The target is a putative LysR-like transcriptional regulator: MMKIEPSILPSLAWFALIVRAGSFSRAASEMGITRAALSQNLKSLEERLNTKLIYRTTRNMSLTEEGQRLYEVLVSALGQIDDALKDVGDTQLEPTGLLRINSSRVG

The starting design is a 94-residue minibinder: SEEEEEEEEEDAEFLAELARLSQNFPDDLSDEEIARLAARIKNQIKRKSRAIAASSRSKKPKARARRRRLRGYLIVLTMNLLHLLIVMAERAAQ

Modelled complex:
């Protein structure tokens, strides 16, 4: 159904940062990266999804309906992934450095 | 403190590196290089999570700002780690 390249995943992170901060400038200042880099990553994500996620003005930004829905799902998913990755963080990597994703327990 | 400022600068540098990888992920990274990057990210996730937990009761503005920054790093680290794990799984299946 969804044929999305895994390389889009880091781009979702940049979108989440912008929304969480409430502005491109604040996100950039908080994270120590340029506003241009955030804007370029967002624009690339919107092109990949063929969807506008953020409306920008000179003073403010707001989410489109699609952006709001994506952010809500993304926040929930990040929470679940973060919990799973904390377990991985406590689990030693195999000597090969490969993560064991078929672990003995499922959720 | 000077130690926190150095950590923030190092974090910002790593974040910039990850942002560049987001724009142009090299096709020719070896399995070892990918595994090393994933391990760096996992270590950073662990450290940032512990730092957030250690400061979680403080209401001071500086502590809140630091937690916000660290949670932002976790978002980026998490999605980059997931991307790398998928790449590693795809290569193992080849």
């Amino acid at each position: 159904m969804m044929k999305i390249e895994p390389s889009i995943l880091p781009s979702l992170a940049w979108f989440a940062l912008i929304v969480r901060a409430g502005s491109f400038s604040r996100a950039a200042s908080e994270m120590g990266i340029t506003r241009a880099a955030l804007s370029q990553n967002l624009k690339s994500l919107e092109e990949r999804l063929n969807t506008k996620l953020i409306y920008r003005t000179t003073r403010n930004m707001s989410l489109t309906e699609e952006g709001q829905r994506l952010y809500e799902v993304l926040v929930s998913a990040l929470g679940q992934i973060d919990d799973a990755l904390k377990d991985v963080g406590d689990t030693q990597l195999e000597p090969t450095g490969l993560l064991r994703i078929n672990s003995s327990r499922v959720g | 403190s000077e130690e926190e400022e150095e950590e923030e600068e190092e974090d910002a540098e790593f974040l910039a590196e990850l942002a560049r990888l987001s724009q142009n992920f090299p096709d020719d990274l070896s399995d070892e290089e990918i595994a090393r990057l994933a391990a760096r990210i996992k270590n950073q996730i662990k450290r940032k999570s512990r730092a957030i937990a250690a400061s979680s009761r403080s209401k001071k503005p500086k502590a809140r700002a630091r937690r916000r920054r660290l949670r932002g790093y976790l978002i980026v680290l998490t999605m980059n780690l997931l991307h790398l794990l998928i790449v590693m799984a795809e290569r193992a299946a080849q």

The site is mostly helical and largely nonpolar. The binder's third helix lies along the target from Pro6 to Arg20, also reaching Glu30, Met31, Leu78, Ile81 and Leu85, while its first helix covers target Trp14 and the stretch from Met31 to Ile33. All structures and outcomes here are computed predictions, and none has been checked by experiment. Each round starts from the best design so far, the baseline.

The first round puts leucine in place of binder Arg69, which rests against target Glu30, and serine in place of Glu90, which grazes target Pro6. In predicted binding, the pair underperforms the baseline by a wide margin. Leu69 still meets Glu30 and Ser90 holds no lasting contact, but the binder shifts and its Leu15 leaves target Trp14 and Ile33. Losing a positive charge beside a glutamate may contribute, though the two substitutions cannot be separated.

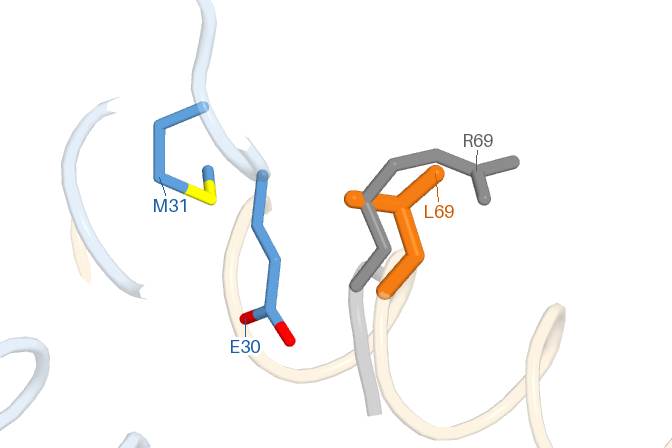
Leucine in place of Arg69 near target Glu30 and Met31, with the old side chain gray, the new one orange and target residues blue. In every panel, a dashed line is a polar contact in that particular model; some don't hold up in repeat predictions, and the text doesn't count them.

The next round changes only Arg69, placing histidine beside target Glu30. Set against the baseline, this variant is predicted to be a much weaker binder. His69 hydrogen-bonds to the Glu30 backbone, but binder Leu15 loses target Ile33 and binder Tyr73 loses target Met31. Histidine is shorter than arginine and mostly neutral, as leucine is, so this position probably benefits from reach and positive charge.

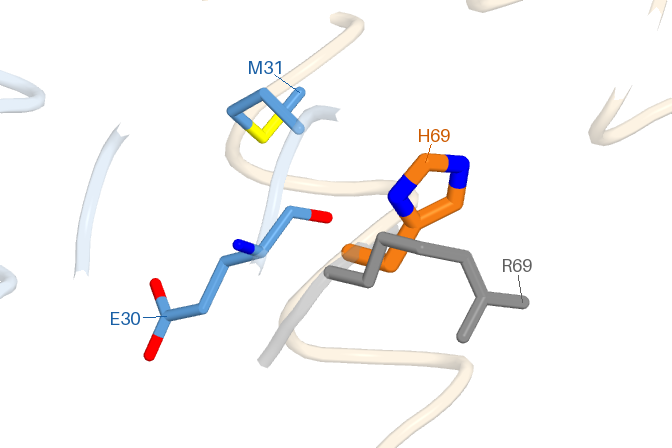
Histidine in place of Arg69, with target Glu30 and Met31.

Phenylalanine in place of Leu18 on the first helix comes with alanine in place of Lys42 on the second. The old residues only brush target Trp14 and Val88, respectively. Together the substitutions greatly weaken the modelled association. Phe18 remains marginal to Trp14, Ala42 has no stable partner, and the binder settles differently. Such slight contacts do not explain the loss.

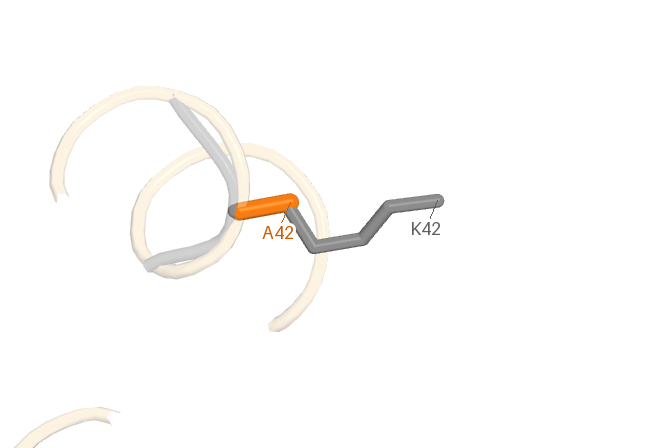
Alanine in place of Lys42, with the old binder overlaid on the new pose and no target residue near enough to draw.

Leucine then goes in place of Val76, which sits in the middle of the third helix against target Trp14 and Leu17. Predicted binding worsens. Leu76 keeps both partners and adds target Ala13, yet the binder moves and its Leu15 comes off Trp14. The larger side chain probably crowds a spot where two binder helices share one tryptophan.

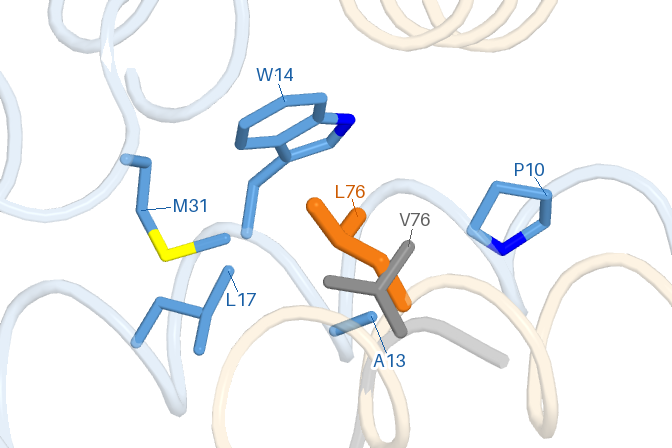
Leucine in place of Val76, among target Pro10, Ala13, Trp14, Leu17 and Met31.

One turn back along the helix, valine goes in place of Gly72, which lies just within reach of target Leu17, Arg20 and Met31. The variant's computed standing is far below the baseline. No reliable bound arrangement emerges, so there are no new contacts to read. A branched side chain may simply not fit where glycine lets the helix approach closely.

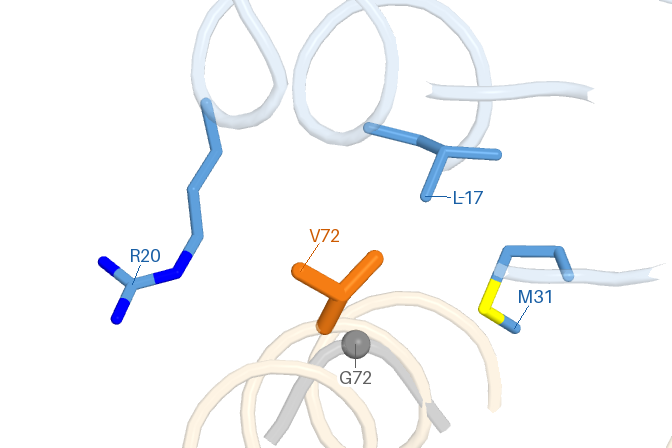
Valine in place of Gly72, with target Leu17, Arg20 and Met31.

On the second helix, threonine goes in place of Ser49, which has a glancing contact with target Lys86. This variant is predicted to be a stronger binder and becomes the baseline. Thr49 makes no persistent contact with the target, so the interface does not account for the gain. The added methyl group might act through packing within the binder.

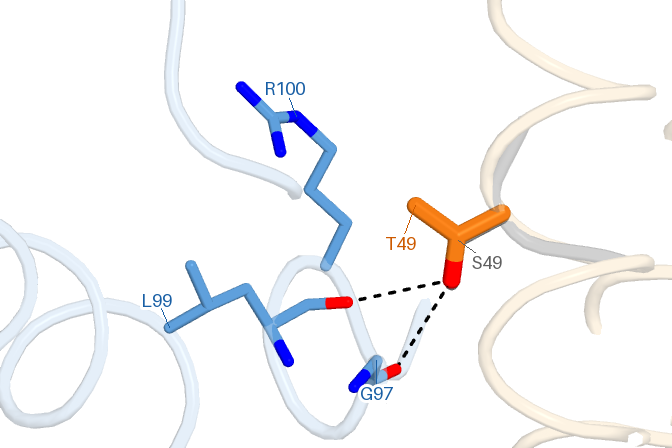
Threonine in place of Ser49, with the old binder overlaid on the new pose, near target Gly97, Leu99 and Arg100.

With Thr49 carried forward, glutamine goes in place of His83, whose ring now lies against target Pro6, Ser7 and Pro10. Relative to the baseline, this weakens the predicted association. Gln83 touches Pro6, Leu9 and Pro10, and the binder changes position. A flat ring probably sits against the two prolines better than a flexible amide does.

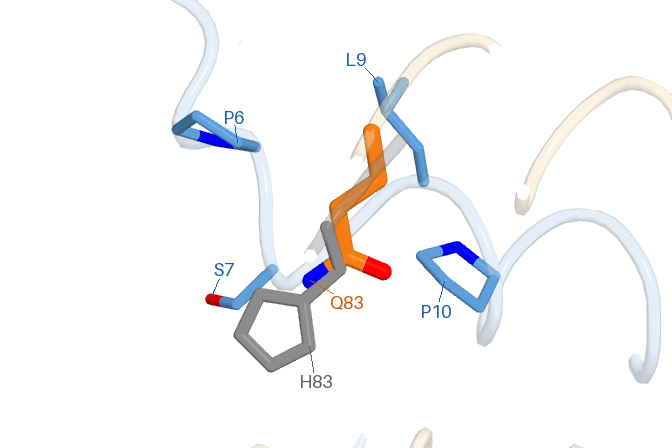
Glutamine in place of His83, with target Pro6, Ser7, Leu9 and Pro10.

The following round pairs glutamate in place of Lys42, now without a regular target partner, with methionine in place of Ile86, which rests on target Pro6. Binding worsens in the model. Met86 still touches Pro6 and Glu42 stays unengaged. Either the charge reversal or methionine's greater flexibility could be responsible, and the contacts cannot tell us which.

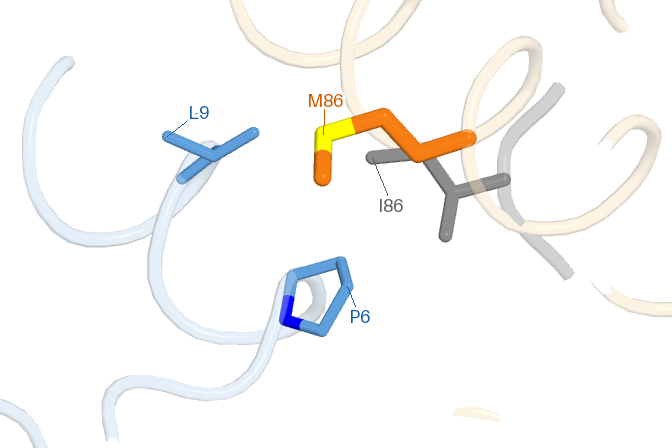
Methionine in place of Ile86, beside target Pro6 and Leu9.

Next comes threonine in place of Ile45, a second-helix residue with no sustained target contact. It is predicted to underperform the baseline badly. Thr45 does not engage the target either, but binder Val76 loses target Ala13. The isoleucine may support the binder's fold, so that a smaller, polar residue changes how the third helix is presented.

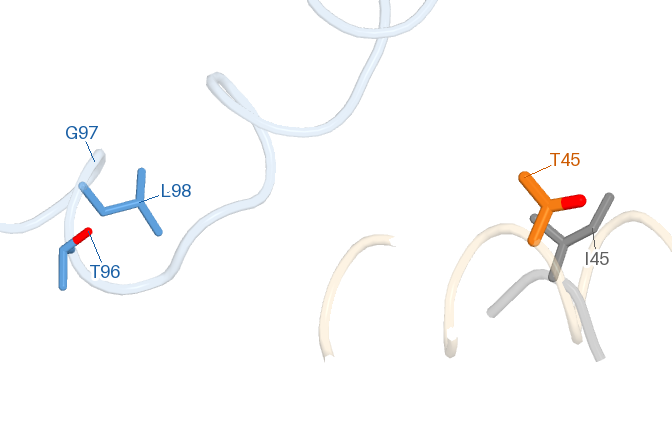
Threonine in place of Ile45, with target Thr96, Gly97 and Leu98.

Arginine in place of Gln23, which meets target Gln40 from the first helix, is combined with serine in place of Leu74, a third-helix residue with no consistent target contact. The variant is expected to bind much more weakly than the baseline. Arg23 reaches both Gln40 and Asn41, and binder His83 gains target Leu9, while Val76 again loses Ala13. Serine may weaken the binder's own hydrophobic packing, but the arginine could equally be at fault.

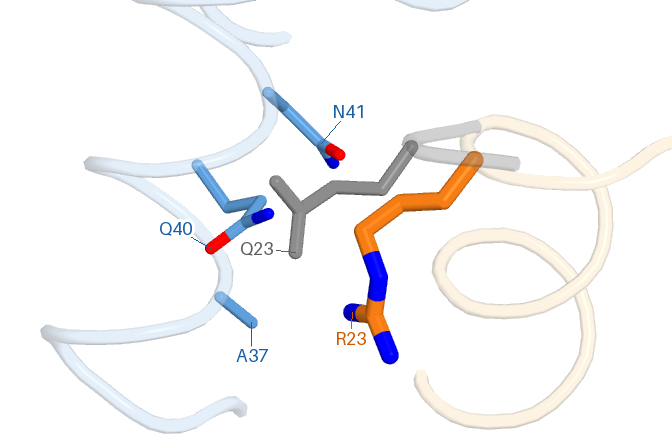
Arginine in place of Gln23, facing target Ala37, Gln40 and Asn41.

Another round puts methionine in place of Ala16, which skims target Ile33, and threonine in place of Asn80, which lies against target Pro10. The pair strengthens the predicted association, and both substitutions join Thr49 in the baseline. Met16 extends from the first helix across target Ile33, Thr34 and Ala37, whereas Thr80 hardly reaches Pro10. A long, pliable nonpolar chain covering surface that alanine leaves open is an attractive explanation, although neither substitution is tested alone.

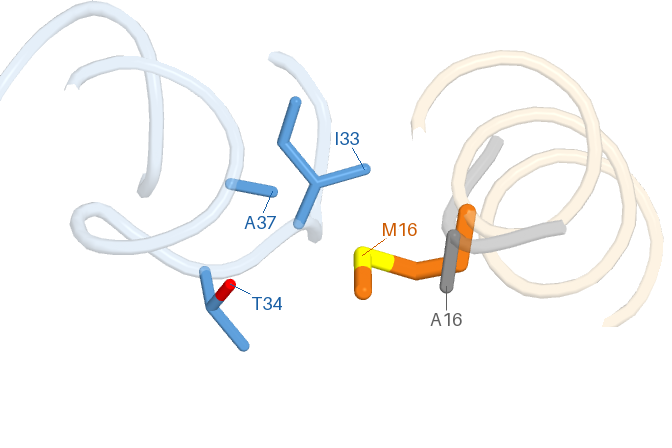
Methionine in place of Ala16, with target Ile33, Thr34 and Ala37.

On this baseline, leucine goes in place of Ile75, which contacts target Ala13 and Leu78, and glutamine in place of His83, still against Pro6, Ser7 and Pro10. Computed binding worsens. Leu75 keeps the same partners, but Gln83 lets go of Pro6. The binder shifts, its Val76 loses target Ala13 and Leu17, and its Ser22 loses a hydrogen bond to target Ser11. Glutamine is already unfavorable alone, so leucine's share is uncertain.

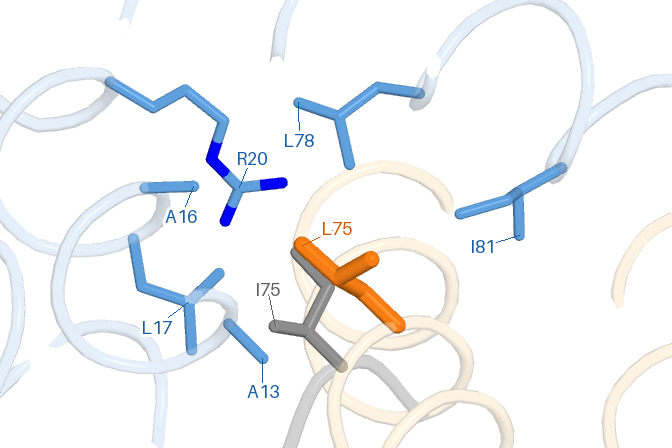
Leucine in place of Ile75, among target residues including Ala13, Leu17, Leu78 and Ile81.

Asparagine in place of Ala12, which sits against target Gly32, comes with glycine in place of Arg68. That arginine forms a salt bridge with target Glu30 and, despite their like charges, lies along target Arg20 and hydrogen-bonds with it. The predicted standing falls far short of the baseline. Asn12 keeps Gly32, but Gly68 retains only a backbone hydrogen bond to Arg20. Binder His83 gains Leu9, while Ser22, Arg69 and Val76 each lose an interaction. The missing salt bridge and a more flexible helix are likely costs, though asparagine may contribute.

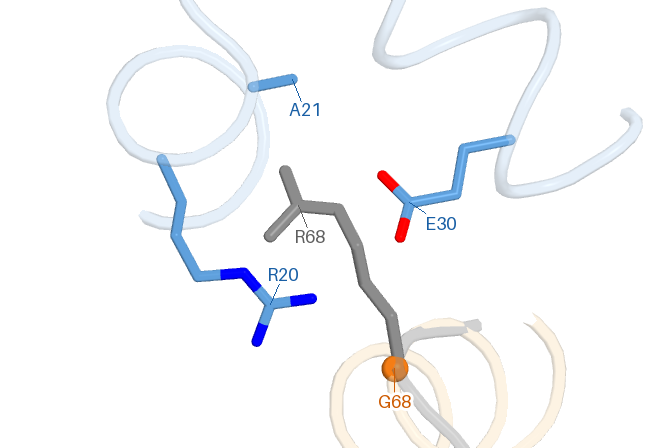
Glycine in place of Arg68, with target Arg20, Ala21 and Glu30.

Methionine then goes in place of Ala19, which rests on target Trp14 and hydrogen-bonds through its backbone to target Asn41. Set against the baseline, this is a weaker binder in the prediction. Met19 touches Trp14, Ala37 and Asn41, and binder Ser22 and His83 pick up contacts. However, the backbone bond is gone, as is the bond from Ser22 to target Ser11, and binder Leu15 and Met16 lose target Ile33 and Thr34, respectively. Bulk here seems to disturb the seating of the first helix.

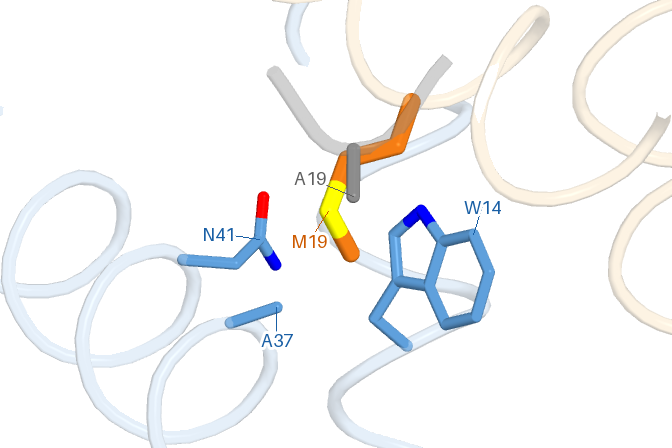
Methionine in place of Ala19, with target Trp14, Ala37 and Asn41.

The next pair is isoleucine in place of Leu15, which spans target Trp14, Met31 and Ile33, and leucine in place of His83, at target Pro6, Ser7 and Pro10. These weaken the modelled association. Leu83 keeps its partners and adds Leu9, but Ile15 misses Met31. Binder Arg69 also loses Met31, Met16 loses Thr34, and Ser22 loses its bond to Ser11. Branching nearer the backbone may fit position 15 poorly, though losing the histidine ring could also matter.

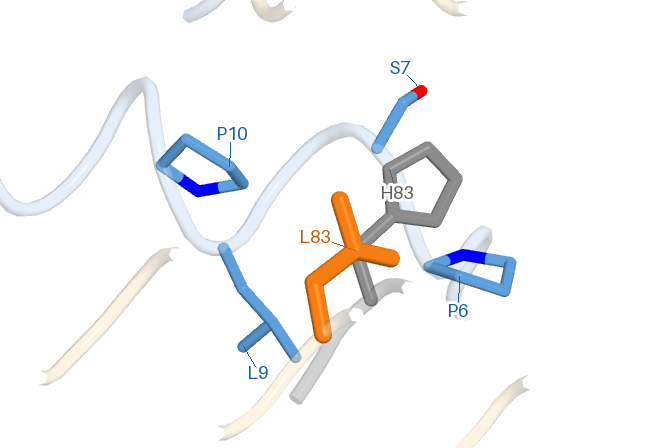
Leucine in place of His83, with target Pro6, Ser7, Leu9 and Pro10.

Arginine goes in place of Gly72, at its light contact with target Leu17, Arg20 and Met31. Predicted binding worsens sharply. Arg72 looks well connected, touching target Leu17, Ala21 and Met31, hydrogen-bonding to the Arg20 backbone and forming a salt bridge with Glu30, while binder Ile75 gains Arg20. But binder Arg68 loses its hydrogen bonds with Arg20, and Ser22 its bond to Trp14. Together with the valine result, this suggests that bulk at position 72 disrupts the surrounding fit, whatever contacts it adds.

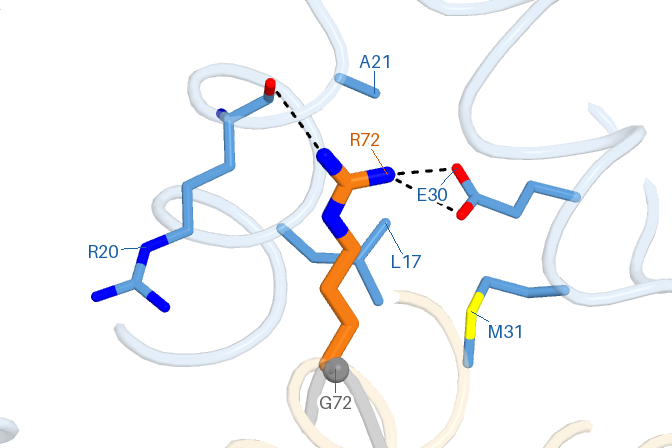
Arginine in place of Gly72, among target Leu17, Arg20, Ala21, Glu30 and Met31.

Glutamine in place of His83 is now tried alone on the current baseline, again at target Pro6, Ser7 and Pro10. It underperforms in computed binding. Gln83 keeps those partners and hydrogen-bonds to the backbone of Pro6 and Ser7, while binder Ser22 loses its bond to Ser11. The new polar bonds apparently do not make up for the ring.

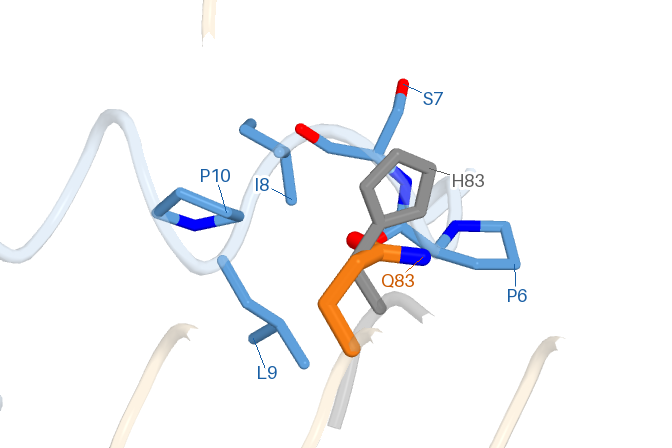
Glutamine in place of His83, beside target Pro6 through Pro10.

Glutamine in place of His83, at the same proline patch, is then combined with glutamate in place of Gln23, which hydrogen-bonds to target Gln40 and touches Asn41. This variant is predicted to be a weaker binder than the baseline. Glu23 still touches Gln40 but bonds to Asn41 instead, Gln83 keeps the histidine's partners, and binder Val87 gains target Pro6. Since Gln83 is unfavorable alone, the glutamate's effect remains unresolved.

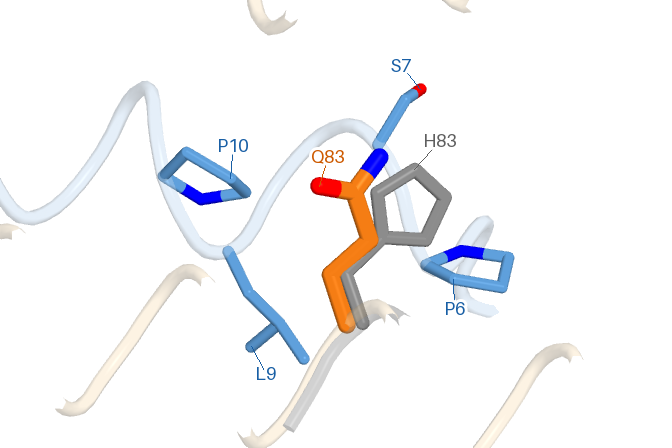
Glutamine in place of His83 in the Glu23 variant, with target Pro6, Ser7, Leu9 and Pro10.

The best design carries Met16, Thr49 and Thr80, has a confidently modelled interface, and is predicted to bind far better than the start: SEEEEEEEEEDAEFLMELARLSQNFPDDLSDEEIARLAARIKNQIKRKTRAIAASSRSKKPKARARRRRLRGYLIVLTMTLLHLLIVMAERAAQ

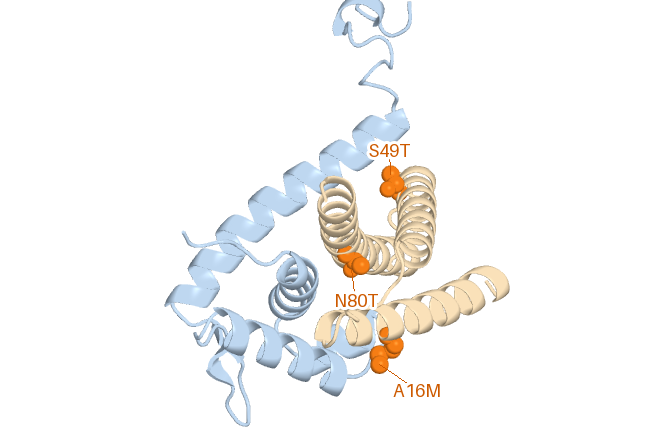
The whole final complex, with the target pale blue, the binder pale orange and side chains that differ from the start as orange spheres.

The predictions favor a binder that lays two closely fitted helices on this target. The third helix supplies a nonpolar strip, with Ile75, Val76, Met79, Leu82 and Ile86 against the target's first helix and its Leu78 and Ile81. Valine suits position 76 better than leucine, and position 72 is best left as glycine. Histidine is preferred to glutamine at 83, against the target's prolines. Arginines at 68 and 69 are favored near target Glu30 and Met31, although only 69 is tested alone.

On the binder's first helix, the favored pattern is leucine at 15 and a small alanine at 19 around target Trp14, with polar Ser22 and Gln23 supplying hydrogen bonds. Methionine at 16, favored together with Thr80, covers the target's Ile33 loop. Ile45 and Thr49 are preferred despite having no lasting target contact. The predictions argue against bulk at 19, 72 and 76, where larger side chains can gain contacts of their own while costing their neighbors theirs.